Antibody variants against pullulanase

The target was pullulanase from Bacillales, possibly a single domain of it: MEITGHSVEYLEDPFGLLKGERFEFLLDISVDEEDELYSELGTGLRIILSVEDGQQKIVQYNFFEKESGKVLDFELEEDEEEMVLQYCKNNADA

The starting antibody Fv, numbered sequentially along each chain, was: VH: QVQLQQSGPRLVRPSQTLSLTCAISGDSISSSGFAGSWIRQSPSRGLEWLGRTYYRSSWSNDYAVSVKSRITVNPDTSRNQFTLQLNSVTPEDTALYYCARDALFRILGLVVYWGQGTLVTVSS VL: QSALTQPASVSGSPGQSITISCTGTSSNIGRYNSVSWYQQHPDKAPKVLLYDVTDRASGVSSRFSGSKSGNTASLTISGLQAEDQADYHCSSVTRSNLPVFGGGTKLTVL

Folding the sequences together gives this model.
């Protein structure tokens, strides 16, 4: 699994209800055609990154089919989650 | 302060359409990531989420299976409002109806702020 | 019929701790950590207490805590006070990311 691009958006909390700040990443995912994650319509990964007291963590994610928006019922492995987290940390200021 | 103010009729006849409006002050429904939900409460069923409208590149809707054939939730960006229409009502639709600010894109499943509630009675 | 099962009522005395359960299935509470708790006083709209199982909304007392084990989430109120007398609702999400609620629990402070 390889991340080939992204978009990032700061998620506003005008109500002051929730702790910390949150960012939404939409990651472009490249996988071999043999992989279960492969889709001719494109595979994306939506990430919610929480930043609280200087700590960053993934609090929510889902895979999706890019052209249809269909949620795909797959999970990140631990090493994939660590890689995704590091990617989001390196790109959160954009 | 962000506030949700509801309006609409409190008595509706069976087979008619229930229509409610939720006006938002202190925020804009045209903001990226806005989501607005309708929830109802009755003694027999407790809280029941009905549906929402939300904006991501375009406006979209999600509806509970139990009402999907009868419900429409629409934004009105010019009035900073969103609406509920529930068709073909029966006495089982009698409930206290709330509009609410849904945290769909920030926190999945969380409903953040609630309107004051409107008790709607469906009877002949 | 509520998607999540809560006891209809619980009671406790001031200063005690009480726990309210919320039982779903492997398709909602067992699968997702999107569990929220709401407090509702008479004639008032619900108010957020907890989200994501354990996280307190801004301004919510640390006397309120949450946990989850398997298909059951729990709200614990320690140091019970008269003002805690209210209805308590849990919620989770379906596989389609739609909210579902429990039937509610009436807490009486004796």
């Amino acid at each position: 699994m390889e991340i080939t691009g992204h978009s990032v958006e700061y998620l506003e909390d005008p109500f002051g209800l929730l702790k910390g700040e949150r960012f939404e990443f939409l990651l472009d995912i490249s996988v071999d055609e043999e992989d279960e994650l492969y889709s001719e319509l494109g595979t994306g990964l939506r990430i919610i990154l929480s930043v609280e007291d200087g700590q960053q963590k993934i609090v929510q994610y889902n895979f999706f089919e890019k052209e249809s928006g269909k949620v795909l019922d797959f999970e990140l492995e631990e090493d994939e989650e660590e890689m995704v987290l590091q990617y989001c940390k390196n790109n959160a200021d954009a | 302060q962000v506030q949700l103010q509801q309006s609409g009729p409190r008595l509706v006849r069976p087979s008619q359409t229930l229509s409610l409006t939720c006006a938002i002050s202190g925020d804009s429904i045209s903001s990226s990531g806005f989501a607005g939900s309708w929830i109802r409460q009755s003694p027999s069923r407790g809280l029941e989420w009905l549906g929402r409208t939300y904006y991501r590149s375009s406006w979209s809707n999600d509806y509970a299976v139990s009402v999907k054939s009868r419900i429409t939730v629409n934004p009105d960006t010019s009035r900073n409002q969103f609406t509920l229409q529930l068709n073909s009502v029966t006495p089982e639709d009698t409930a206290l109806y709330y509009c609410a600010r849904d945290a769909l894109f920030r926190i999945l499943g969380l409903v953040v702020y609630w309107g004051q509630g409107t008790l709607v009675t469906v009877s002949s | 019929q509520s998607a999540l099962t809560q006891p209809a009522s619980v009671s406790g005395s001031p200063g005690q701790s009480i726990t309210i359960s919320c039982t779903g299935t492997s398709s909602n509470i067992g699968r997702y950590n999107s569990v929220s708790w709401y407090q509702q006083h008479p004639d008032k709209a619900p108010k957020v207490l907890l989200y994501d199982v354990t996280d307190r909304a801004s301004g919510v007392s640390s006397r309120f805590s949450g946990s989850k084990s398997g298909n059951t989430a729990s709200l614990t109120i320690s140091g019970l006070q008269a003002e805690d007398q209210a209805d308590y609702h849990c919620s989770s999400v379906t596989r389609s990311n739609l909210p579902v609620f429990g039937g509610g629990t009436k807490l009486t402070v004796l």

All structures and binding effects described here were predicted by computation, and none was measured.

1. VH I107M, in CDR-H3, came out level with the starting design in the prediction. Isoleucine had rested against target L18 and R22, and methionine kept only L18. The pose shifted: VL Y32 gained a hydrogen bond to the backbone of target Y61 and VL R95 a salt bridge to target E75, while VL R31 lost its bridge to target D73. Gains and losses may have cancelled, and the starting design remained the current lead.

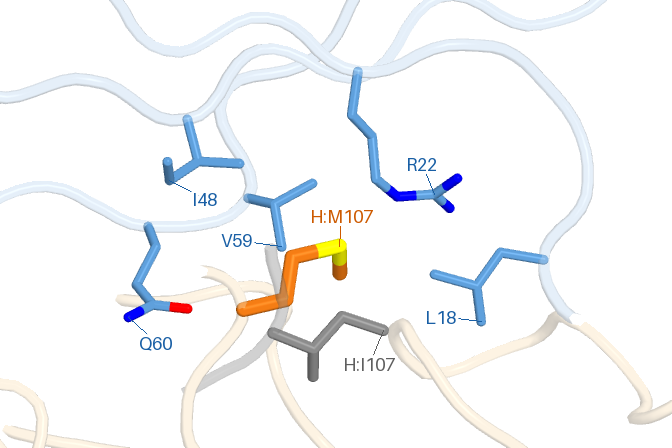
VH I107M is shown with the old side chain in gray, the new one in orange, and target L18, R22, I48, V59 and Q60 in blue. Throughout, dashed lines are the polar contacts of just the one model drawn; the description keeps to bonds found in a majority of the models.

2. The CDR-H1 change VH S32K made no real difference to the prediction. Serine had only grazed target E9, whereas the longer, positive lysine formed a salt bridge with it. An exposed charge pair often does little more than repay the cost of displacing water, which may be why this one brought no advantage. The change was not kept.

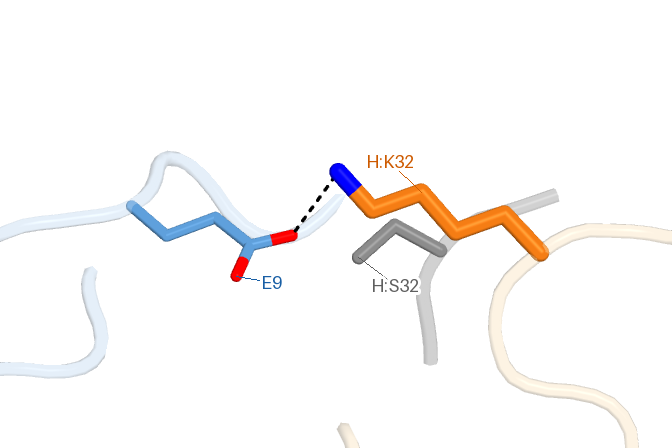
VH S32K is shown beside target E9.

3. With VH F105L, in CDR-H3, the variant finished about even with the current lead and was set aside. Phenylalanine had lightly brushed target L11, E24, R46 and I48, and leucine brushed only L11. As the pose moved, VH L104 settled against target D13 and L18, and VH I107 against target L11, but VH R101 and R106 gave up contacts. The loop seemed to have traded one fit for a comparable one.

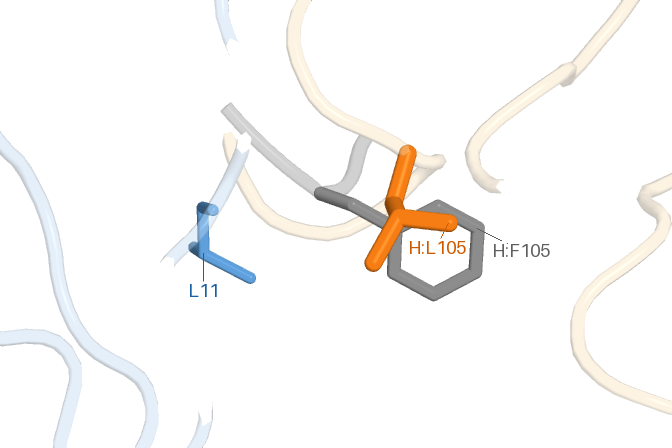
VH F105L appears near target L11, with the old binder laid onto the new pose.

4. VH R101K, also in CDR-H3, came out behind in the prediction. Arginine had lain against the ring of target F15. Lysine keeps the charge but lacks the flat guanidinium group that suits an aromatic face. That is only a possible explanation, because the variant could not be placed reliably on the target.

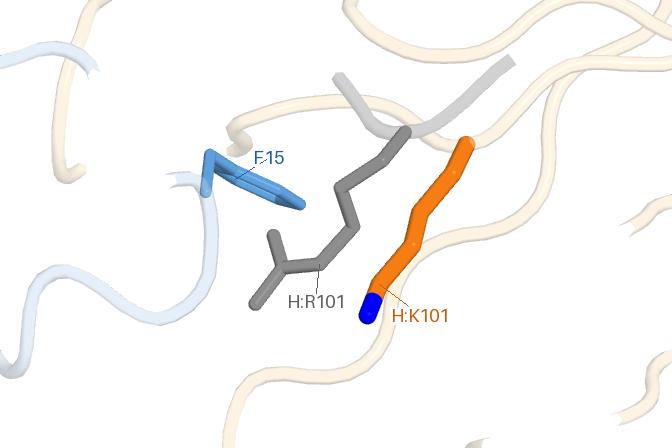
VH R101K is drawn with target F15.

5. A different replacement in CDR-H3, VH F105R, fell behind the current lead. Phenylalanine had made only glancing contacts, and with arginine the pose was too uncertain to interpret. Since leucine had been tolerated, losing the ring was probably not the trouble. A positive charge near target R46 and the nonpolar L11 may have been.

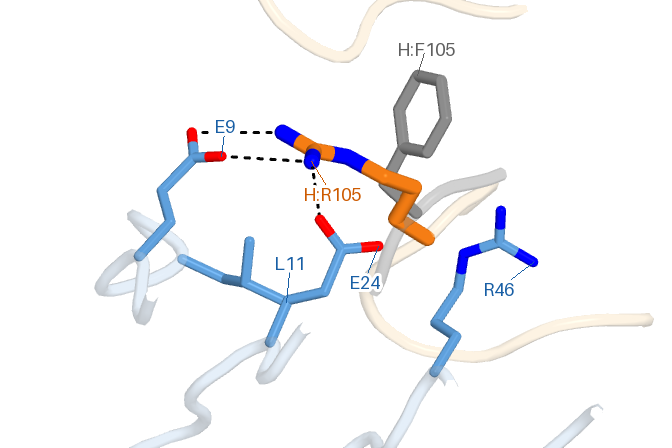
VH F105R is shown among target E9, L11, E24 and R46.

6. VH L104D, in CDR-H3, came out far ahead in the prediction and became the current lead. Neither side chain did much directly: leucine had skimmed target R46, and aspartate skimmed target L11 and E12. The pose shifted, however, and VH D27 met target F15. VH R106 exchanged its contacts with target D13 and the L11 backbone for a salt bridge to target E9 and packing against E24. The benefit may have come from this rearrangement, as the aspartate's own contacts did not explain it.

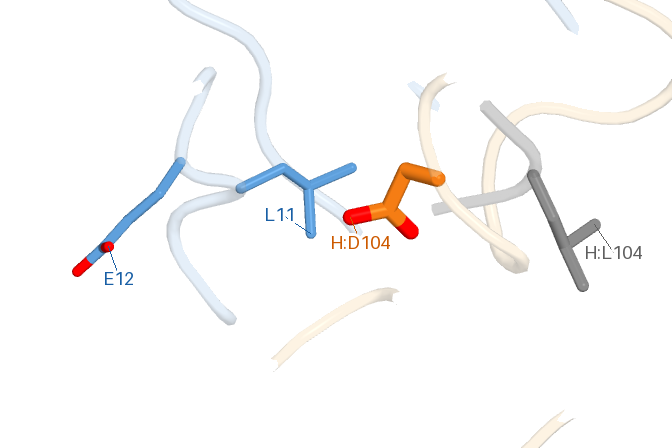
VH L104D appears near target L11 and E12, with the old binder laid onto the new pose.

7. In CDR-L3, VL N97L moved the prediction ahead again. Asparagine had touched target N62 and hydrogen-bonded to it. Leucine gave up that bond but stayed against N62 and also reached target V71, suggesting that nonpolar packing was worth more here. Elsewhere, VH I107 met target R22, VL Y32 met target Q60, and VL T54 bonded to target K57. The current lead now carried VH L104D and VL N97L.

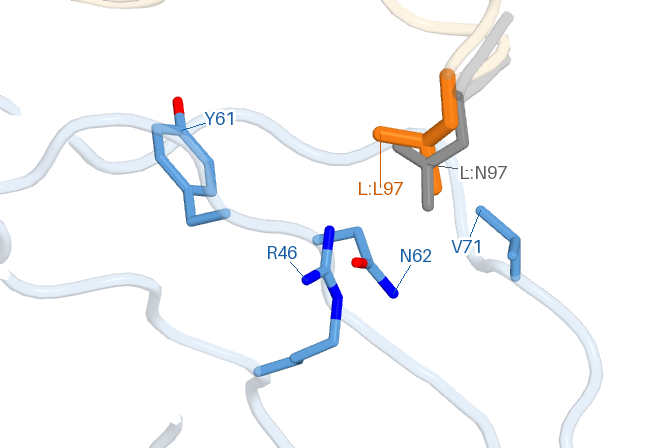
VL N97L is shown with target R46, Y61, N62 and V71.

8. The framework change VL Y51Q left the variant trailing in the prediction. Tyrosine had leaned on target L18 while hydrogen-bonding to target E52 and the backbone of K19. Glutamine kept the L18 contact but lost the bonds, probably because it is shorter and more flexible. New salt bridges from VL D52 and D55 to target R22 apparently did not compensate.

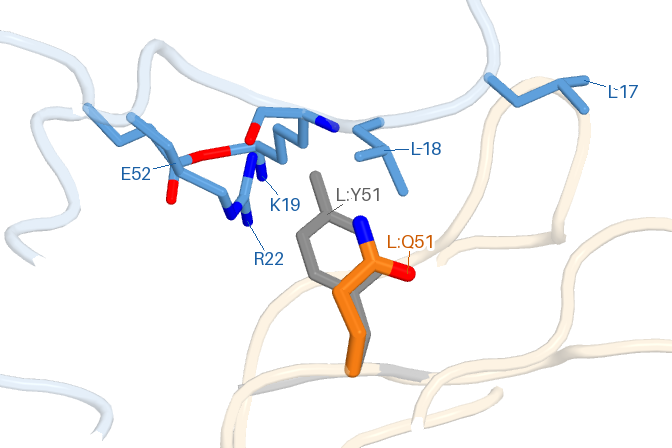
VL Y51Q is drawn beside target L17, L18, K19, R22 and E52.

9. The prediction placed VL Y32T, in CDR-L1, behind the current lead. Tyrosine had covered target Q60 and Y61 and bonded to the Y61 backbone, while the much smaller threonine bonded only to the backbone of target V59. Other contacts disappeared too, including the salt bridge from VL R31 to target D73. The ring seemed to provide a packing surface that a small polar group could not replace.

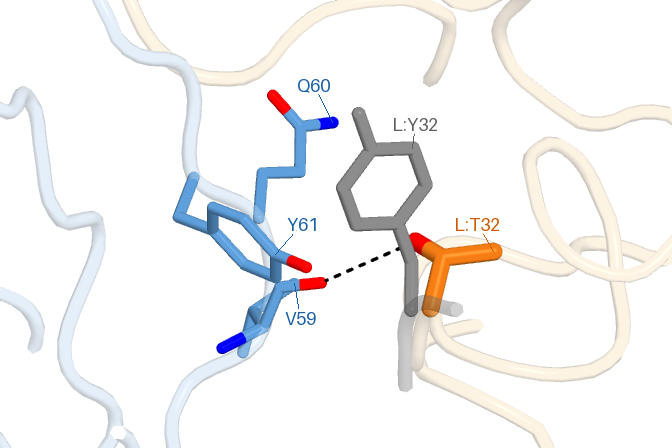
VL Y32T is shown against target V59, Q60 and Y61.

10. Next door in CDR-L1, VL R31P came out far behind. Arginine had stretched along target Y61 and E75 and paired with target D73, but proline made no lasting contact. VL Y32 also lost its packing against target Q60. The change removed a positive charge from an acidic patch and restricted the loop's backbone, and either effect could have contributed to the large predicted loss.

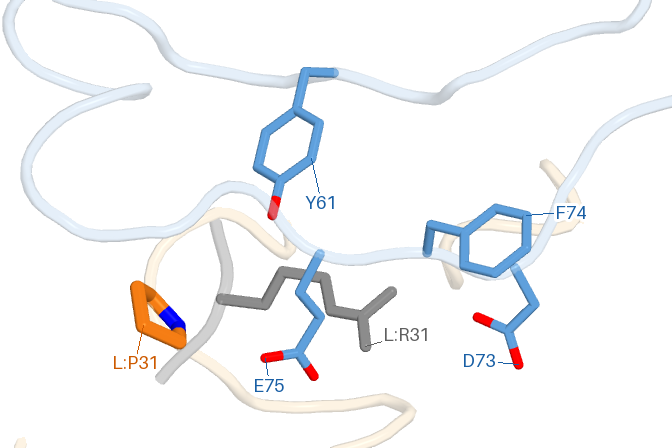
VL R31P appears with target Y61, D73, F74 and E75.

11. VH V112I, near the end of CDR-H3, ended in a predicted tie and was not carried forward. In the current lead, valine sat against target L17, and the slightly larger isoleucine sat against target F15 instead. This hydrophobic patch appeared to accept either branched side chain.

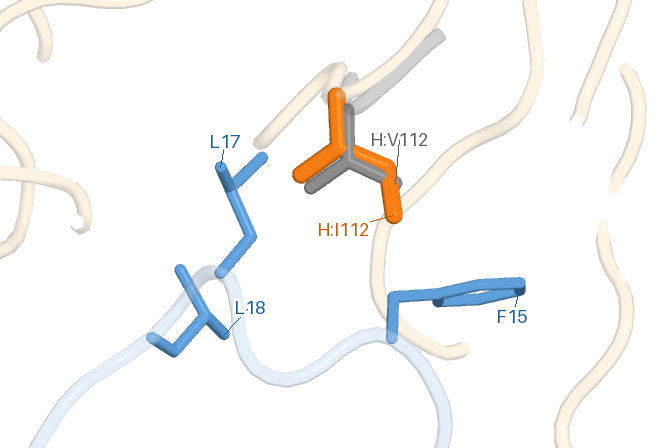
VH V112I is drawn near target F15, L17 and L18.

12. The variant carrying VL N33P, in CDR-L1, dropped behind in the prediction. Asparagine had hydrogen-bonded to the backbone of target I58, and its own backbone had paired with that of target V59. Proline still touched V59, but those bonds were gone. With neither a backbone NH nor a polar side chain, it was probably a poor partner for this target strand.

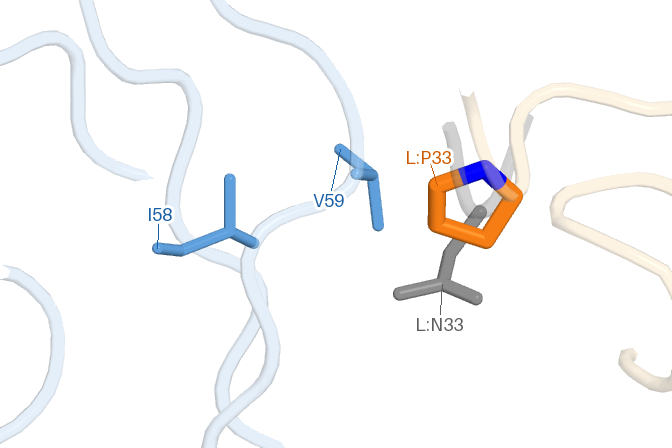
VL N33P is shown alongside target I58 and V59.

13. VH L108I, in CDR-H3, came out ahead in the prediction. Leucine had held target Q60 through a backbone hydrogen bond, and isoleucine kept that bond while adding packing against Q60. Isoleucine branches closer to the backbone, which may have put its bulk where the glutamine could reach it. The change joined VH L104D and VL N97L in the current lead.

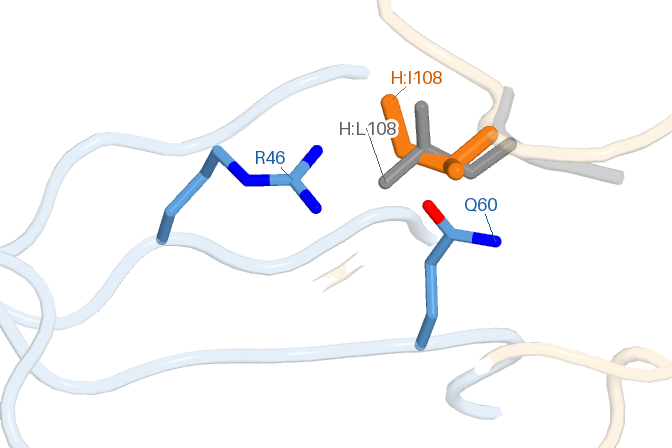
VH L108I appears beside target R46 and Q60.

14. Lengthening a CDR-L2 side chain with VL D55E left the prediction essentially unchanged. Aspartate had formed a salt bridge with target K57 while sitting near the negative target E52. Glutamate kept that bridge and added one to target K19, but it also pressed against E52. Attraction and repulsion may have balanced, and the aspartate stayed.

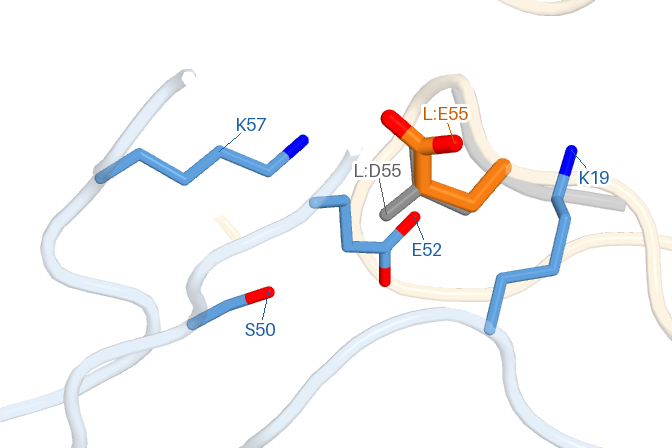
VL D55E is shown among target K19, S50, E52 and K57.

15. VL Y32F, in CDR-L1, came out neither ahead nor behind, so the current lead kept its tyrosine. Phenylalanine preserved the packing against target Q60 and Y61 but, lacking the hydroxyl, lost the bond to the Y61 backbone. VL N33 also lost its packing against target V59. Taken with the threonine variant, this suggested that the ring mattered more than the hydrogen bond.

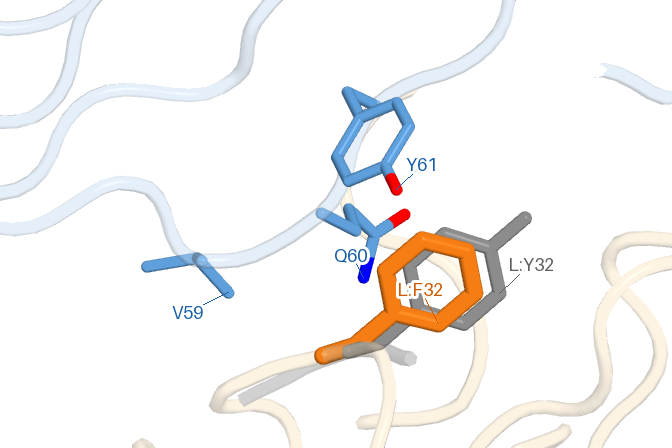
VL Y32F is drawn with target V59, Q60 and Y61.

The best design overall combined VH L104D, VH L108I and VL N97L. It came out far ahead of the start in the prediction, with a confidently modelled interface, and its sequence was: VH: QVQLQQSGPRLVRPSQTLSLTCAISGDSISSSGFAGSWIRQSPSRGLEWLGRTYYRSSWSNDYAVSVKSRITVNPDTSRNQFTLQLNSVTPEDTALYYCARDADFRIIGLVVYWGQGTLVTVSS VL: QSALTQPASVSGSPGQSITISCTGTSSNIGRYNSVSWYQQHPDKAPKVLLYDVTDRASGVSSRFSGSKSGNTASLTISGLQAEDQADYHCSSVTRSLLPVFGGGTKLTVL

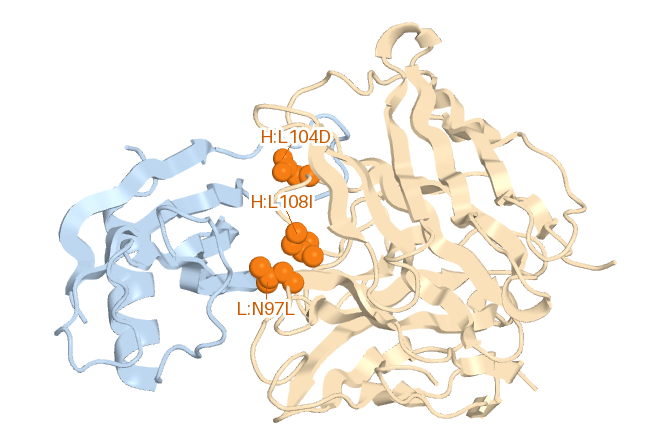
The final complex is shown with the target in pale blue, the binder in pale orange, and the side chains that differ from the start as orange spheres.

The predictions favored a binder that covered the target's hydrophobic loop at F15, L17 and L18. VH R101, V112 and Y113 gathered around target F15, and VL Y51 combined an aromatic contact on target L18 with hydrogen bonding. Along the target strand from K57 to N62, the preferred residues were an aromatic ring at VL 32, a hydrogen-bonding asparagine at VL 33, leucine at VL 97 and isoleucine at VH 108.

The target's acidic residues were met by arginines: VL R31 and R95 at the patch around target D73, VH R106 at target E9, and VH R56 at target E24. Within CDR-H3, aspartate was much preferred to leucine at VH 104, possibly through its effect on the pose, while VH 105, 107 and 112 each tolerated a different nonpolar residue.

The changes to avoid, on these predictions, were proline at VL 31 or 33, smaller polar residues in place of the rings at VL 32 and 51, lysine at VH 101 and arginine at VH 105. Extra salt bridges from VH 32 or VL 55 brought no clear gain in predicted binding.